# Side-chain replacements in a nanobody against bacterial glutaredoxin

The target is a bacterial glutaredoxin: MSDVQQRIDQLVKSHDIVLFMKGTASFPMCGFSGRAVQILKACGVDPKSVVTVNVLDDPEIRQGIKEYSNWPTIPQLYVRGEFIGGSDIMMEMYESGELQRLLGTPTA

The starting nanobody, numbered sequentially along its chain, is: QLQLVESGGGLVQAGGSMRLSCAASGSSDRDVYGWHRQAPGKQRELVAAILRRTTGPDDSVKGRFTISRDNTKNTVYLQMNSLKVEDTAVYYCARNIGIEFGQHYWGQGTQVTVSS

Predicted complex (target, then binder):
């Protein structure tokens, strides 16, 4: 496992929710990354519980995350160390309720 | 025992089509399957991937290659259309298993040769 692969592995296994994205949660730099942020907000996730990684700041991470997940696009959501998907998978899971159940978000 | 067996490669004329197959033991919709390729003297590159029902072709092949899965046969396919000489490479199937992300399981590869 390369140095960048070790960094990614440690990060995704050390936090409940990690989102690799273009930009930041406050200033997404692409529509897919923005949609991923909005889906997490719609699930009711506490923003403090989400670790976001702006791949535009780290080209090594940007390339490494594709290799790590075997997935070619950004954004990438990880929950409890498992790669969940990008914005399309997140939307599908949100529409079915599966994402909310995975994230363990509270009901009213 | 995690085994990936690629098939379907061979020689094809530019502009032609070819379908690669990747037979995988113990299929799961939570696993990521990816097709990679390595041309002579080049680094291996991810070409397309599938997770659940969602596919992600790399931009380099978007519109020409389509990845799909038949869960009843535990097989992942790469349909390659409008082939170019530049697509000549060894194509590898890769699988990432659930909680062990960061570890890829690789097939032996299948040669695709596109002649002009």
């Amino acid at each position: 496992m390369s140095d960048v692969q070790q960094r990614i592995d440690q990060l995704v296994k050390s936090h409940d929710i990690v989102l690799f994205m273009k930009g930041t949660a406050s200033f997404p730099m692409c529509g897919f990354s923005g949609r991923a942020v909005q889906i997490l907000k719609a699930c009711g996730v506490d923003p403090k519980s989400v670790v976001t990684v702006n791949v535009l700041d780290d080209p090594e991470i940007r390339q490494g995350i594709k290799e790590y997940s075997n997935w070619p696009t950004i954004p990438q959501l990880y929950v409890r160390g498992e790669f969940i998907g990008g914005s399309d998978i997140m939307m599908e899971m949100y529409e079915s309720g599966e994402l909310q159940r995975l994230l363990g978000t509270p009901t009213a | 025992q995690l085994q990936l067996v690629e098939s379907g490669g061979g020689l094809v004329q530019a502009g032609g089509s070819m379908r690669l197959s990747c037979a995988a033991s113990g299929s799961s919709d939570r696993d990521v399957y990816g097709w990679h390729r390595q041309a002579p003297g080049k680094q291996r590159e991810l070409v397309a991937a599938i997770l659940r029902r969602t596919t992600g072709p790399d931009d380099s092949v978007k519109g020409r290659f389509t990845i799909s899965r038949d869960n009843t046969k535990n097989t992942v396919y790469l349909q390659m259309n409008s082939l170019k000489v530049e697509d000549t490479a060894v194509y590898y199937c890769a699988r990432n298993i659930g909680i062990e992300f960061g570890q890829h399981y690789w097939g032996q590869g299948t040669q695709v040769t596109v002649s002009s």

Every structure and binding effect here is predicted by computer rather than measured.

## CDR2 and CDR3 at the target surface

The binder's Arg53, in CDR2, forms a salt bridge with target Glu92. Can you tell whether changing arginine 53 to glycine damages the interface? No, predicted binding likely holds. Glycine makes no lasting contact, so the bridge appears dispensable, perhaps because water competes for both charges. The starting design remains our baseline, the one to beat.

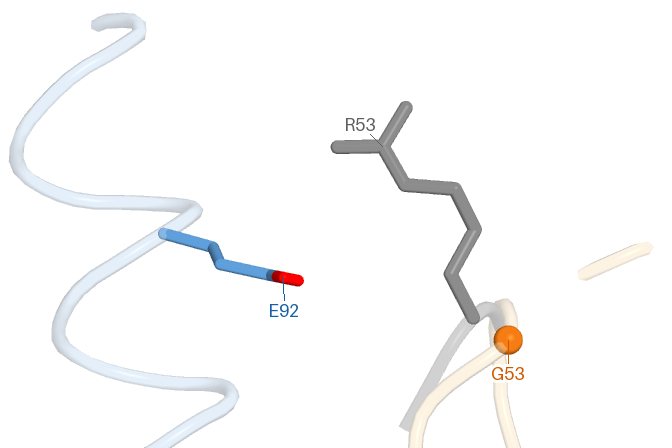
Arginine 53 to glycine near target Glu92, with the old side chain gray, the new one orange and target residues blue. Throughout, dashed lines are the polar contacts of just the one model drawn; the discussion ignores those that don't recur across predictions.

In CDR3, Gly102 only grazes target Met1 and Tyr68. Would the nanobody bind better or worse after changing glycine 102 to tyrosine? Neither, predicted binding is similar, and the baseline stays. The ring rests against both residues and nearby hydrogen bonds rearrange, but added contact evidently need not bring an advantage.

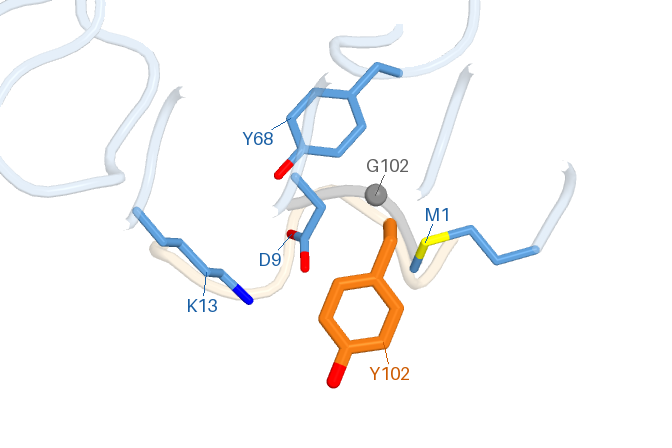
Glycine 102 to tyrosine, with target Met1, Asp9, Lys13 and Tyr68.

Ala49, in CDR2, sits against target Trp71. Could alanine 49 to leucine give the binder a tighter hold? No, the predicted hold is far looser, so alanine stays. The variant cannot be placed reliably on the target. A plausible reading is that the space beside Trp71 fits a methyl group and little more.

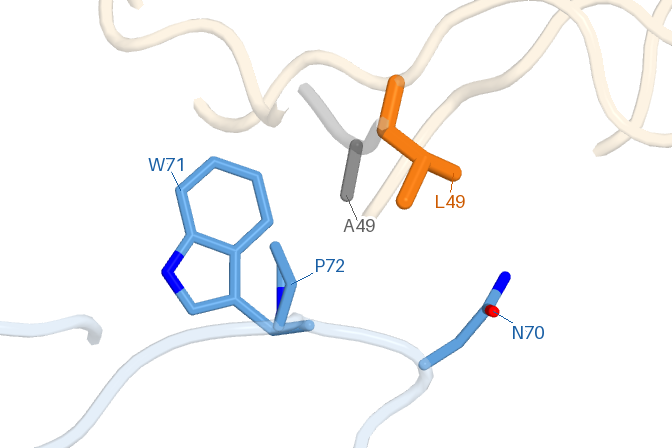
Alanine 49 to leucine, with target Asn70, Trp71 and Pro72.

Phe101, in CDR3, lies against target Tyr68, Ser69 and Phe83, and its backbone hydrogen-bonds to Tyr68. Does phenylalanine 101 to proline reduce the predicted affinity? No, it seems to increase greatly, and this variant becomes the baseline.

Proline gives up that hydrogen bond and nestles against target Tyr68, Tyr78 and Gly81. Among other shifts, target Asn70 gains a hydrogen bond from binder Asn96 and loses one from the backbone of binder Val32. Proline's ring restricts its own backbone, which may hold CDR3 in a shape that suits this surface.

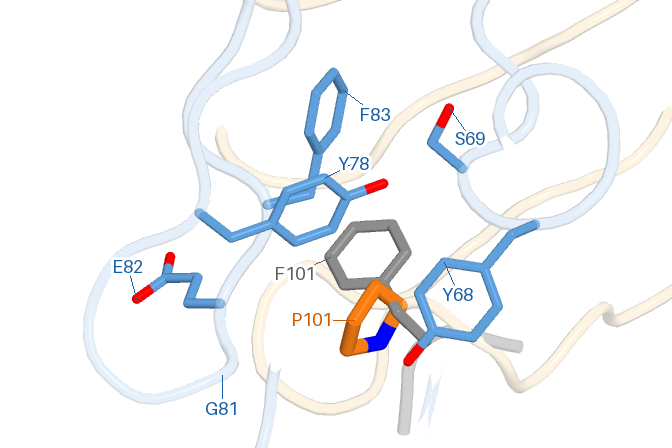
Phenylalanine 101 to proline, with target Tyr68, Ser69, Tyr78, Gly81 and Phe83.

Back in CDR2, Thr54 touches target Trp71 and Ile89. Does threonine 54 to serine hurt binding? No, modelled binding is essentially unchanged, and the baseline keeps threonine. Serine reaches both partners too, suggesting that threonine's extra methyl group adds little in this setting.

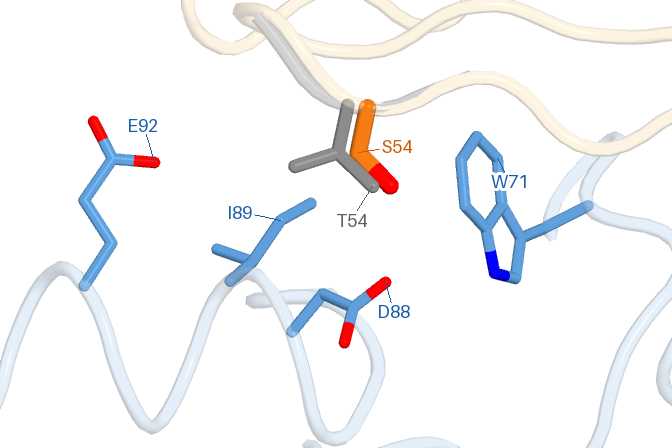
Threonine 54 to serine, with target Trp71, Asp88, Ile89 and Glu92.

Ile50, in CDR2, merely brushes target Trp71, while the binder's Pro101 meets target Tyr68, Tyr78 and Gly81. Would you say that isoleucine 50 to tyrosine, together with proline 101 to serine, damages the interface? Yes, predicted binding likely suffers, and neither replacement is kept.

Tyr50 still hardly reaches Trp71. Ser101 touches target Tyr68 and hydrogen-bonds to it and to the backbones of Gly81 and Phe83. Losing proline's rigidity may outweigh those bonds, although the tyrosine could also be responsible.

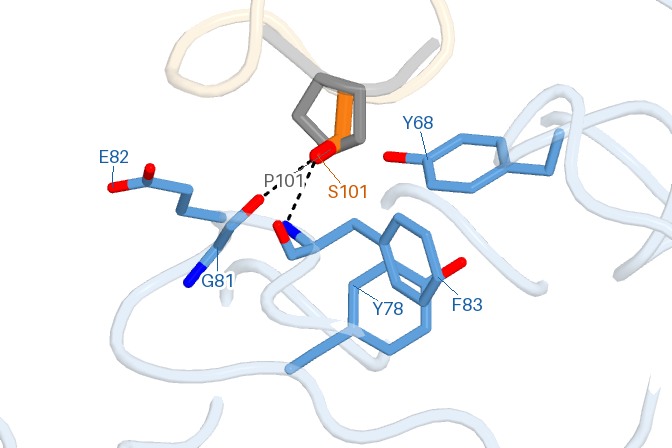
Proline 101 to serine, with target Tyr68, Tyr78, Gly81, Glu82 and Phe83.

## The rim near target Pro72 and Glu82

Pro57, in CDR2, makes only glancing contact with target Pro72. Would binding be better or worse after changing proline 57 to tyrosine? Better, the prediction says, and Tyr57 joins the baseline.

The tyrosine only skims target Pro72 and Thr73, so its own contacts do not explain the gain. The effect may be indirect: the binder's Val32 regains its backbone hydrogen bond to target Asn70, its Ile99 meets target Glu82, and its His104 bonds to the backbone of target Tyr68.

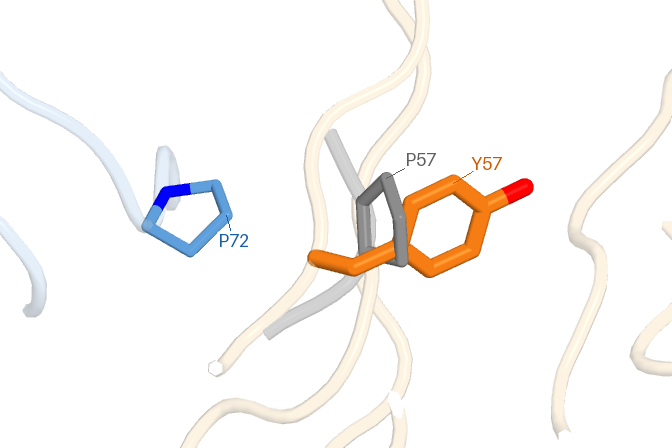
Proline 57 to tyrosine, beside target Pro72.

In this baseline, Arg30 of CDR1 forms a salt bridge with target Glu82. Could arginine 30 to lysine tighten the hold? No, the expected hold stays similar, and arginine remains. The shorter lysine keeps the charge but scarcely reaches Glu82, so this bridge also seems to contribute little.

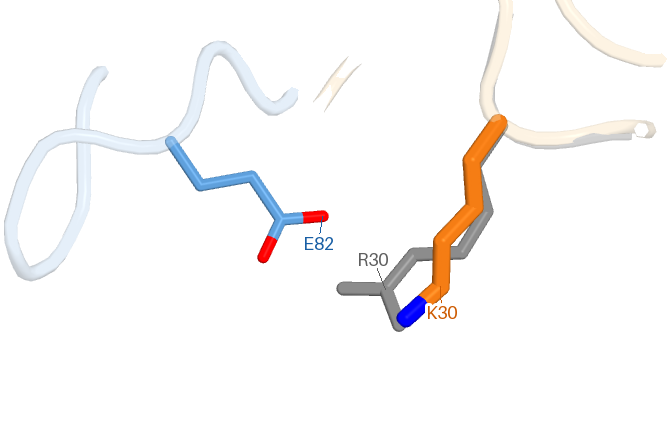
Arginine 30 to lysine, beside target Glu82.

## CDR3 along target Tyr68

The binder's Asn96 hydrogen-bonds to the backbones of target Tyr68 and Ser69 and touches Asn70. Does asparagine 96 to tyrosine reduce the computed affinity? Yes, it seems to decrease, so the baseline stands. Tyrosine touches all three residues but makes neither bond, and a backbone hydrogen bond between binder Gly98 and target Phe83 disappears. A compact amide probably suits these polar backbone groups better than a bulky ring.

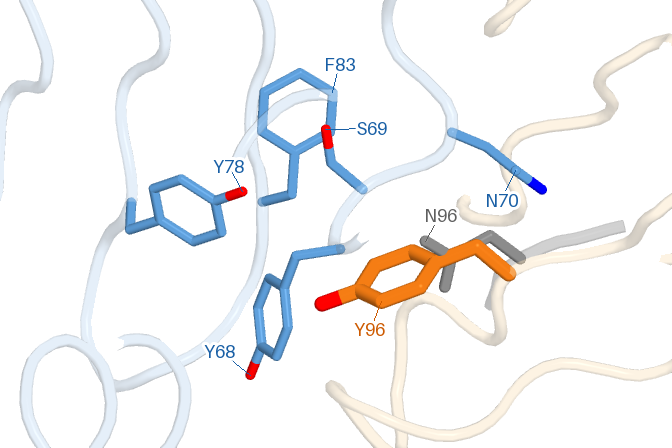
Asparagine 96 to tyrosine, with target Tyr68, Ser69, Asn70, Tyr78 and Phe83.

The binder's Pro101 now rests against target Tyr68, Tyr78 and Phe83. Does returning proline 101 to phenylalanine hurt binding? Yes, it hurts predicted binding, and proline stays. Phenylalanine only grazes target Met1, Asp9 and Tyr68, while binder Gly98 and His104 each lose a hydrogen bond to the target backbone. This fits the idea that proline organizes the surrounding loop.

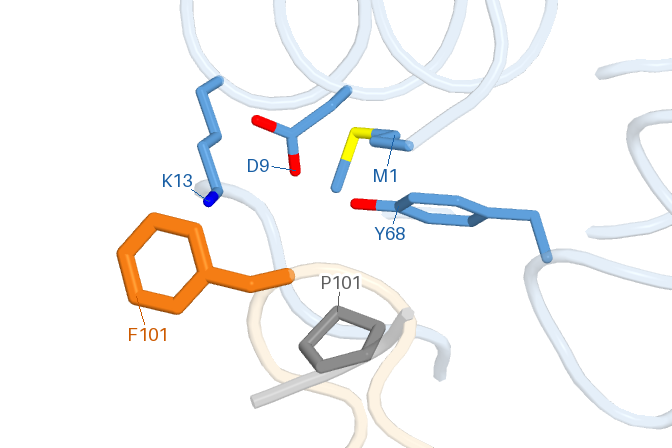
Proline 101 to phenylalanine, with the old binder laid onto the new pose near target Met1, Asp9, Lys13 and Tyr68.

Next door, binder Gly102 still lies just within reach of target Met1 and Tyr68. Can you tell whether glycine 102 to proline damages the interface? Yes, modelled binding likely suffers, so glycine is retained. The new proline meets Tyr68, but binder Pro101 loses its packing against target Tyr68 and Tyr78, and Gly98 loses its bond to target Phe83. The loop may need some backbone freedom beside its rigid residue.

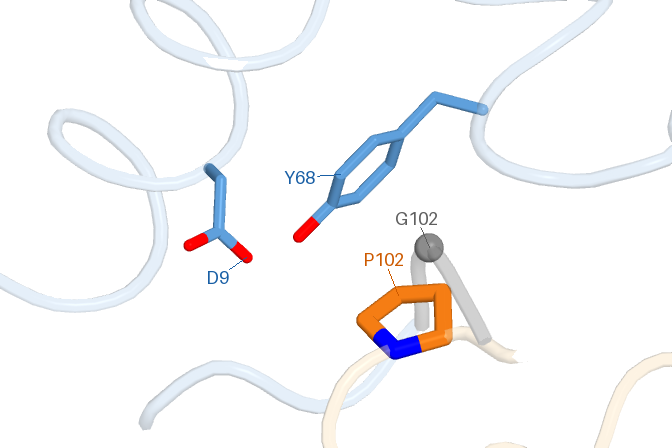
Glycine 102 to proline, with target Asp9 and Tyr68.

## Around target Asn70, Trp71 and the Ile89 helix

In CDR2, Ala49 contacts target Trp71 and Pro72, and Thr54 contacts target Trp71 and Ile89. Would the nanobody bind better or worse after alanine 49 to leucine plus threonine 54 to tyrosine? Far worse, according to the prediction, and both are set aside. No dependable bound arrangement emerges. Leucine alone did the same earlier, so it may be enough to explain this result, and we cannot judge the tyrosine separately.

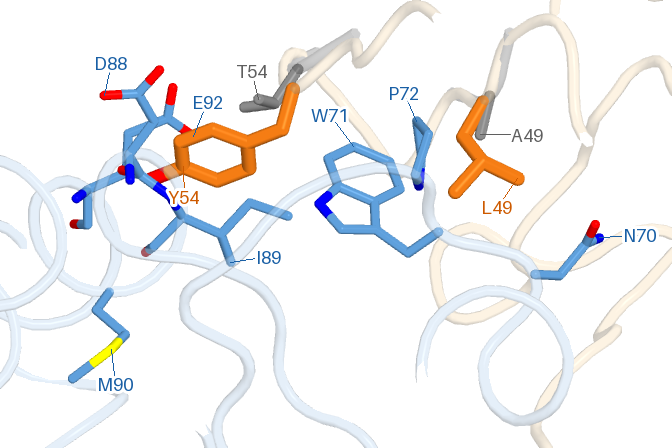
Alanine 49 to leucine and threonine 54 to tyrosine, laid onto the earlier design's pose near target Asn70, Trp71, Pro72 and Ile89.

Arg95, in CDR3, has only marginal contact with target Asn70. Could arginine 95 to threonine give a tighter hold? No, a looser hold is predicted, and arginine stays. Threonine's contact is just as faint, but binder Arg30 and Ile99 lose their contacts with target Glu82, and Gly98 loses its bond to target Phe83. Arg95 may therefore help position the binder's own loops.

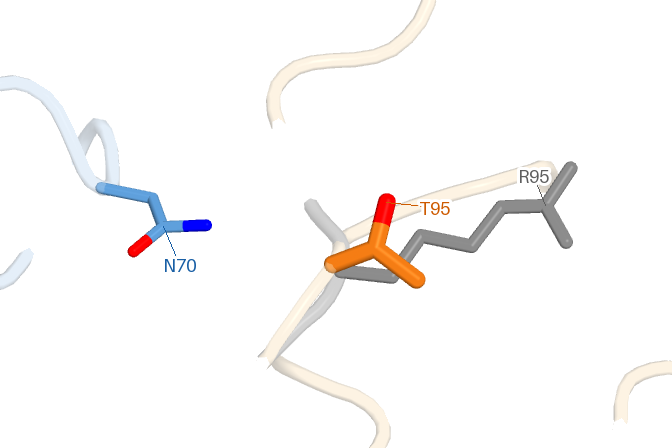
Arginine 95 to threonine, beside target Asn70.

The binder's Thr54 still leans on target Trp71 and Ile89, now with Tyr57 nearby in CDR2. Does threonine 54 to serine reduce the predicted affinity here? No, it seems to increase, and Ser54 enters the baseline.

Serine keeps the contact with Ile89 and drops the one with Trp71, which does not explain the improvement. The same replacement was neutral before Tyr57 arrived, so its value may depend on the rest of the loop.

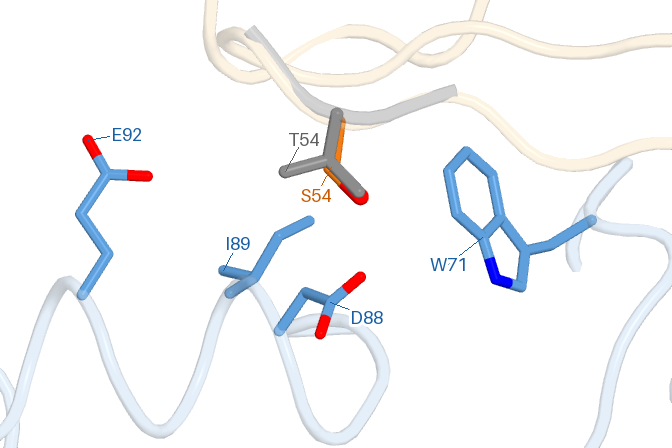
Threonine 54 to serine, with target Trp71, Asp88, Ile89 and Glu92.

Tyr33, in CDR1, lightly brushes target Asn70, and Ile99, in CDR3, lies against target Glu82. Does tyrosine 33 to isoleucine, paired with isoleucine 99 to serine, hurt binding? No, it helps in the prediction, and both are carried forward.

Ile33 remains at the fringe of Asn70, while Ser99 settles against target Phe83. Binder Gly102 gains a backbone-to-backbone hydrogen bond with target Tyr68, although Val32 and Gly98 lose their backbone bonds and Arg30 leaves target Glu82. CDR3 may be seated more favorably, but neither replacement can take the credit alone.

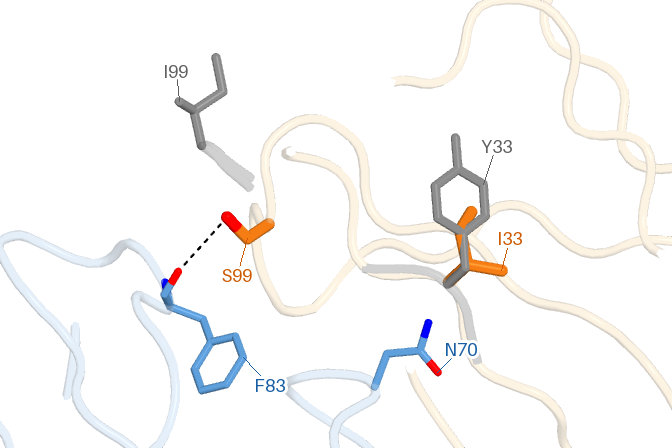
Tyrosine 33 to isoleucine and isoleucine 99 to serine, with the old binder laid onto the new pose near target Asn70 and Phe83.

Arg52, in CDR2, lies along target Met93 and forms a salt bridge with Glu98. Would you say that arginine 52 to isoleucine damages the interface? Yes, computed binding likely suffers, and the baseline is unchanged. Isoleucine loses both contacts and only grazes target Ile89. Arginine probably suits this helical surface because it offers both a long chain for packing and a charged tip.

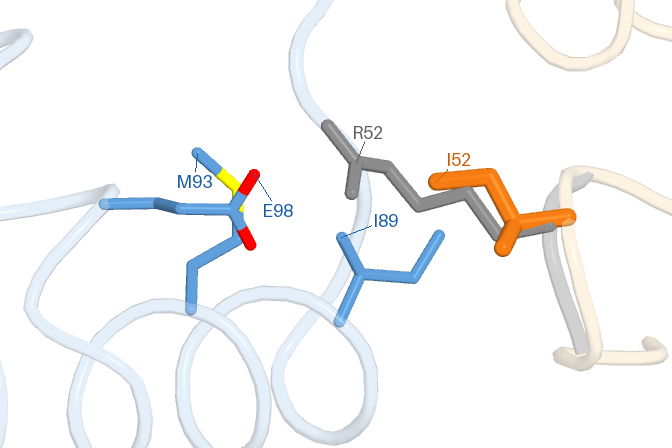
Arginine 52 to isoleucine, with target Ile89, Met93 and Glu98.

## The whole interface

The best design combines tyrosine 33 to isoleucine, threonine 54 to serine, proline 57 to tyrosine, isoleucine 99 to serine and phenylalanine 101 to proline. It ranks far above the start, and its interface is predicted with confidence.

Its sequence is: QLQLVESGGGLVQAGGSMRLSCAASGSSDRDVIGWHRQAPGKQRELVAAILRRSTGYDDSVKGRFTISRDNTKNTVYLQMNSLKVEDTAVYYCARNIGSEPGQHYWGQGTQVTVSS

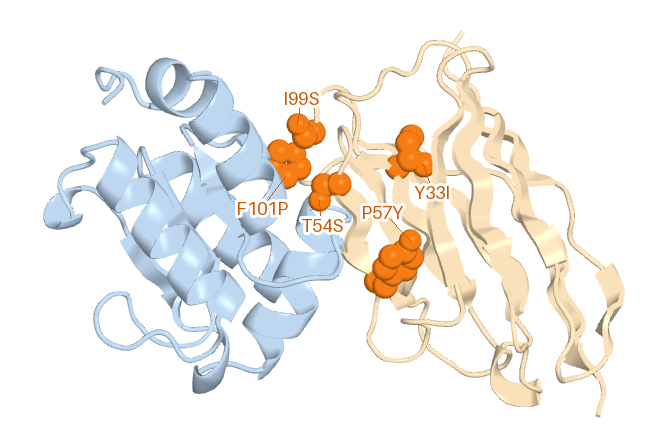
The final complex, with the target pale blue, the binder pale orange and side chains that differ from the start as orange spheres.

What, then, does this target want? At its Asn70–Pro72 loop, the predictions favor polar partners alongside close nonpolar packing. The binder's His36, Asn96 and Ala94 backbone hydrogen-bond to target Asn70, while its Leu46, Leu51 and small Ala49 cover target Trp71.

Against target Tyr68 and Tyr78, they favor proline at binder position 101, the largest single gain, followed by a more flexible residue. Along the helical surface, they favor a small side chain at 54 beside target Ile89 and a long, positive one at 52 reaching target Met93 and Glu98. Binder Tyr57 and Arg95 are preferred despite little direct contact, and Ile33 and Ser99 are supported only as a pair. The salt bridges from binder positions 30 and 53 appear to matter less.

The predictions argue against bulk at binder position 49, an aromatic ring at 96 or 101, proline at 102, and short side chains in place of Arg52 or Arg95.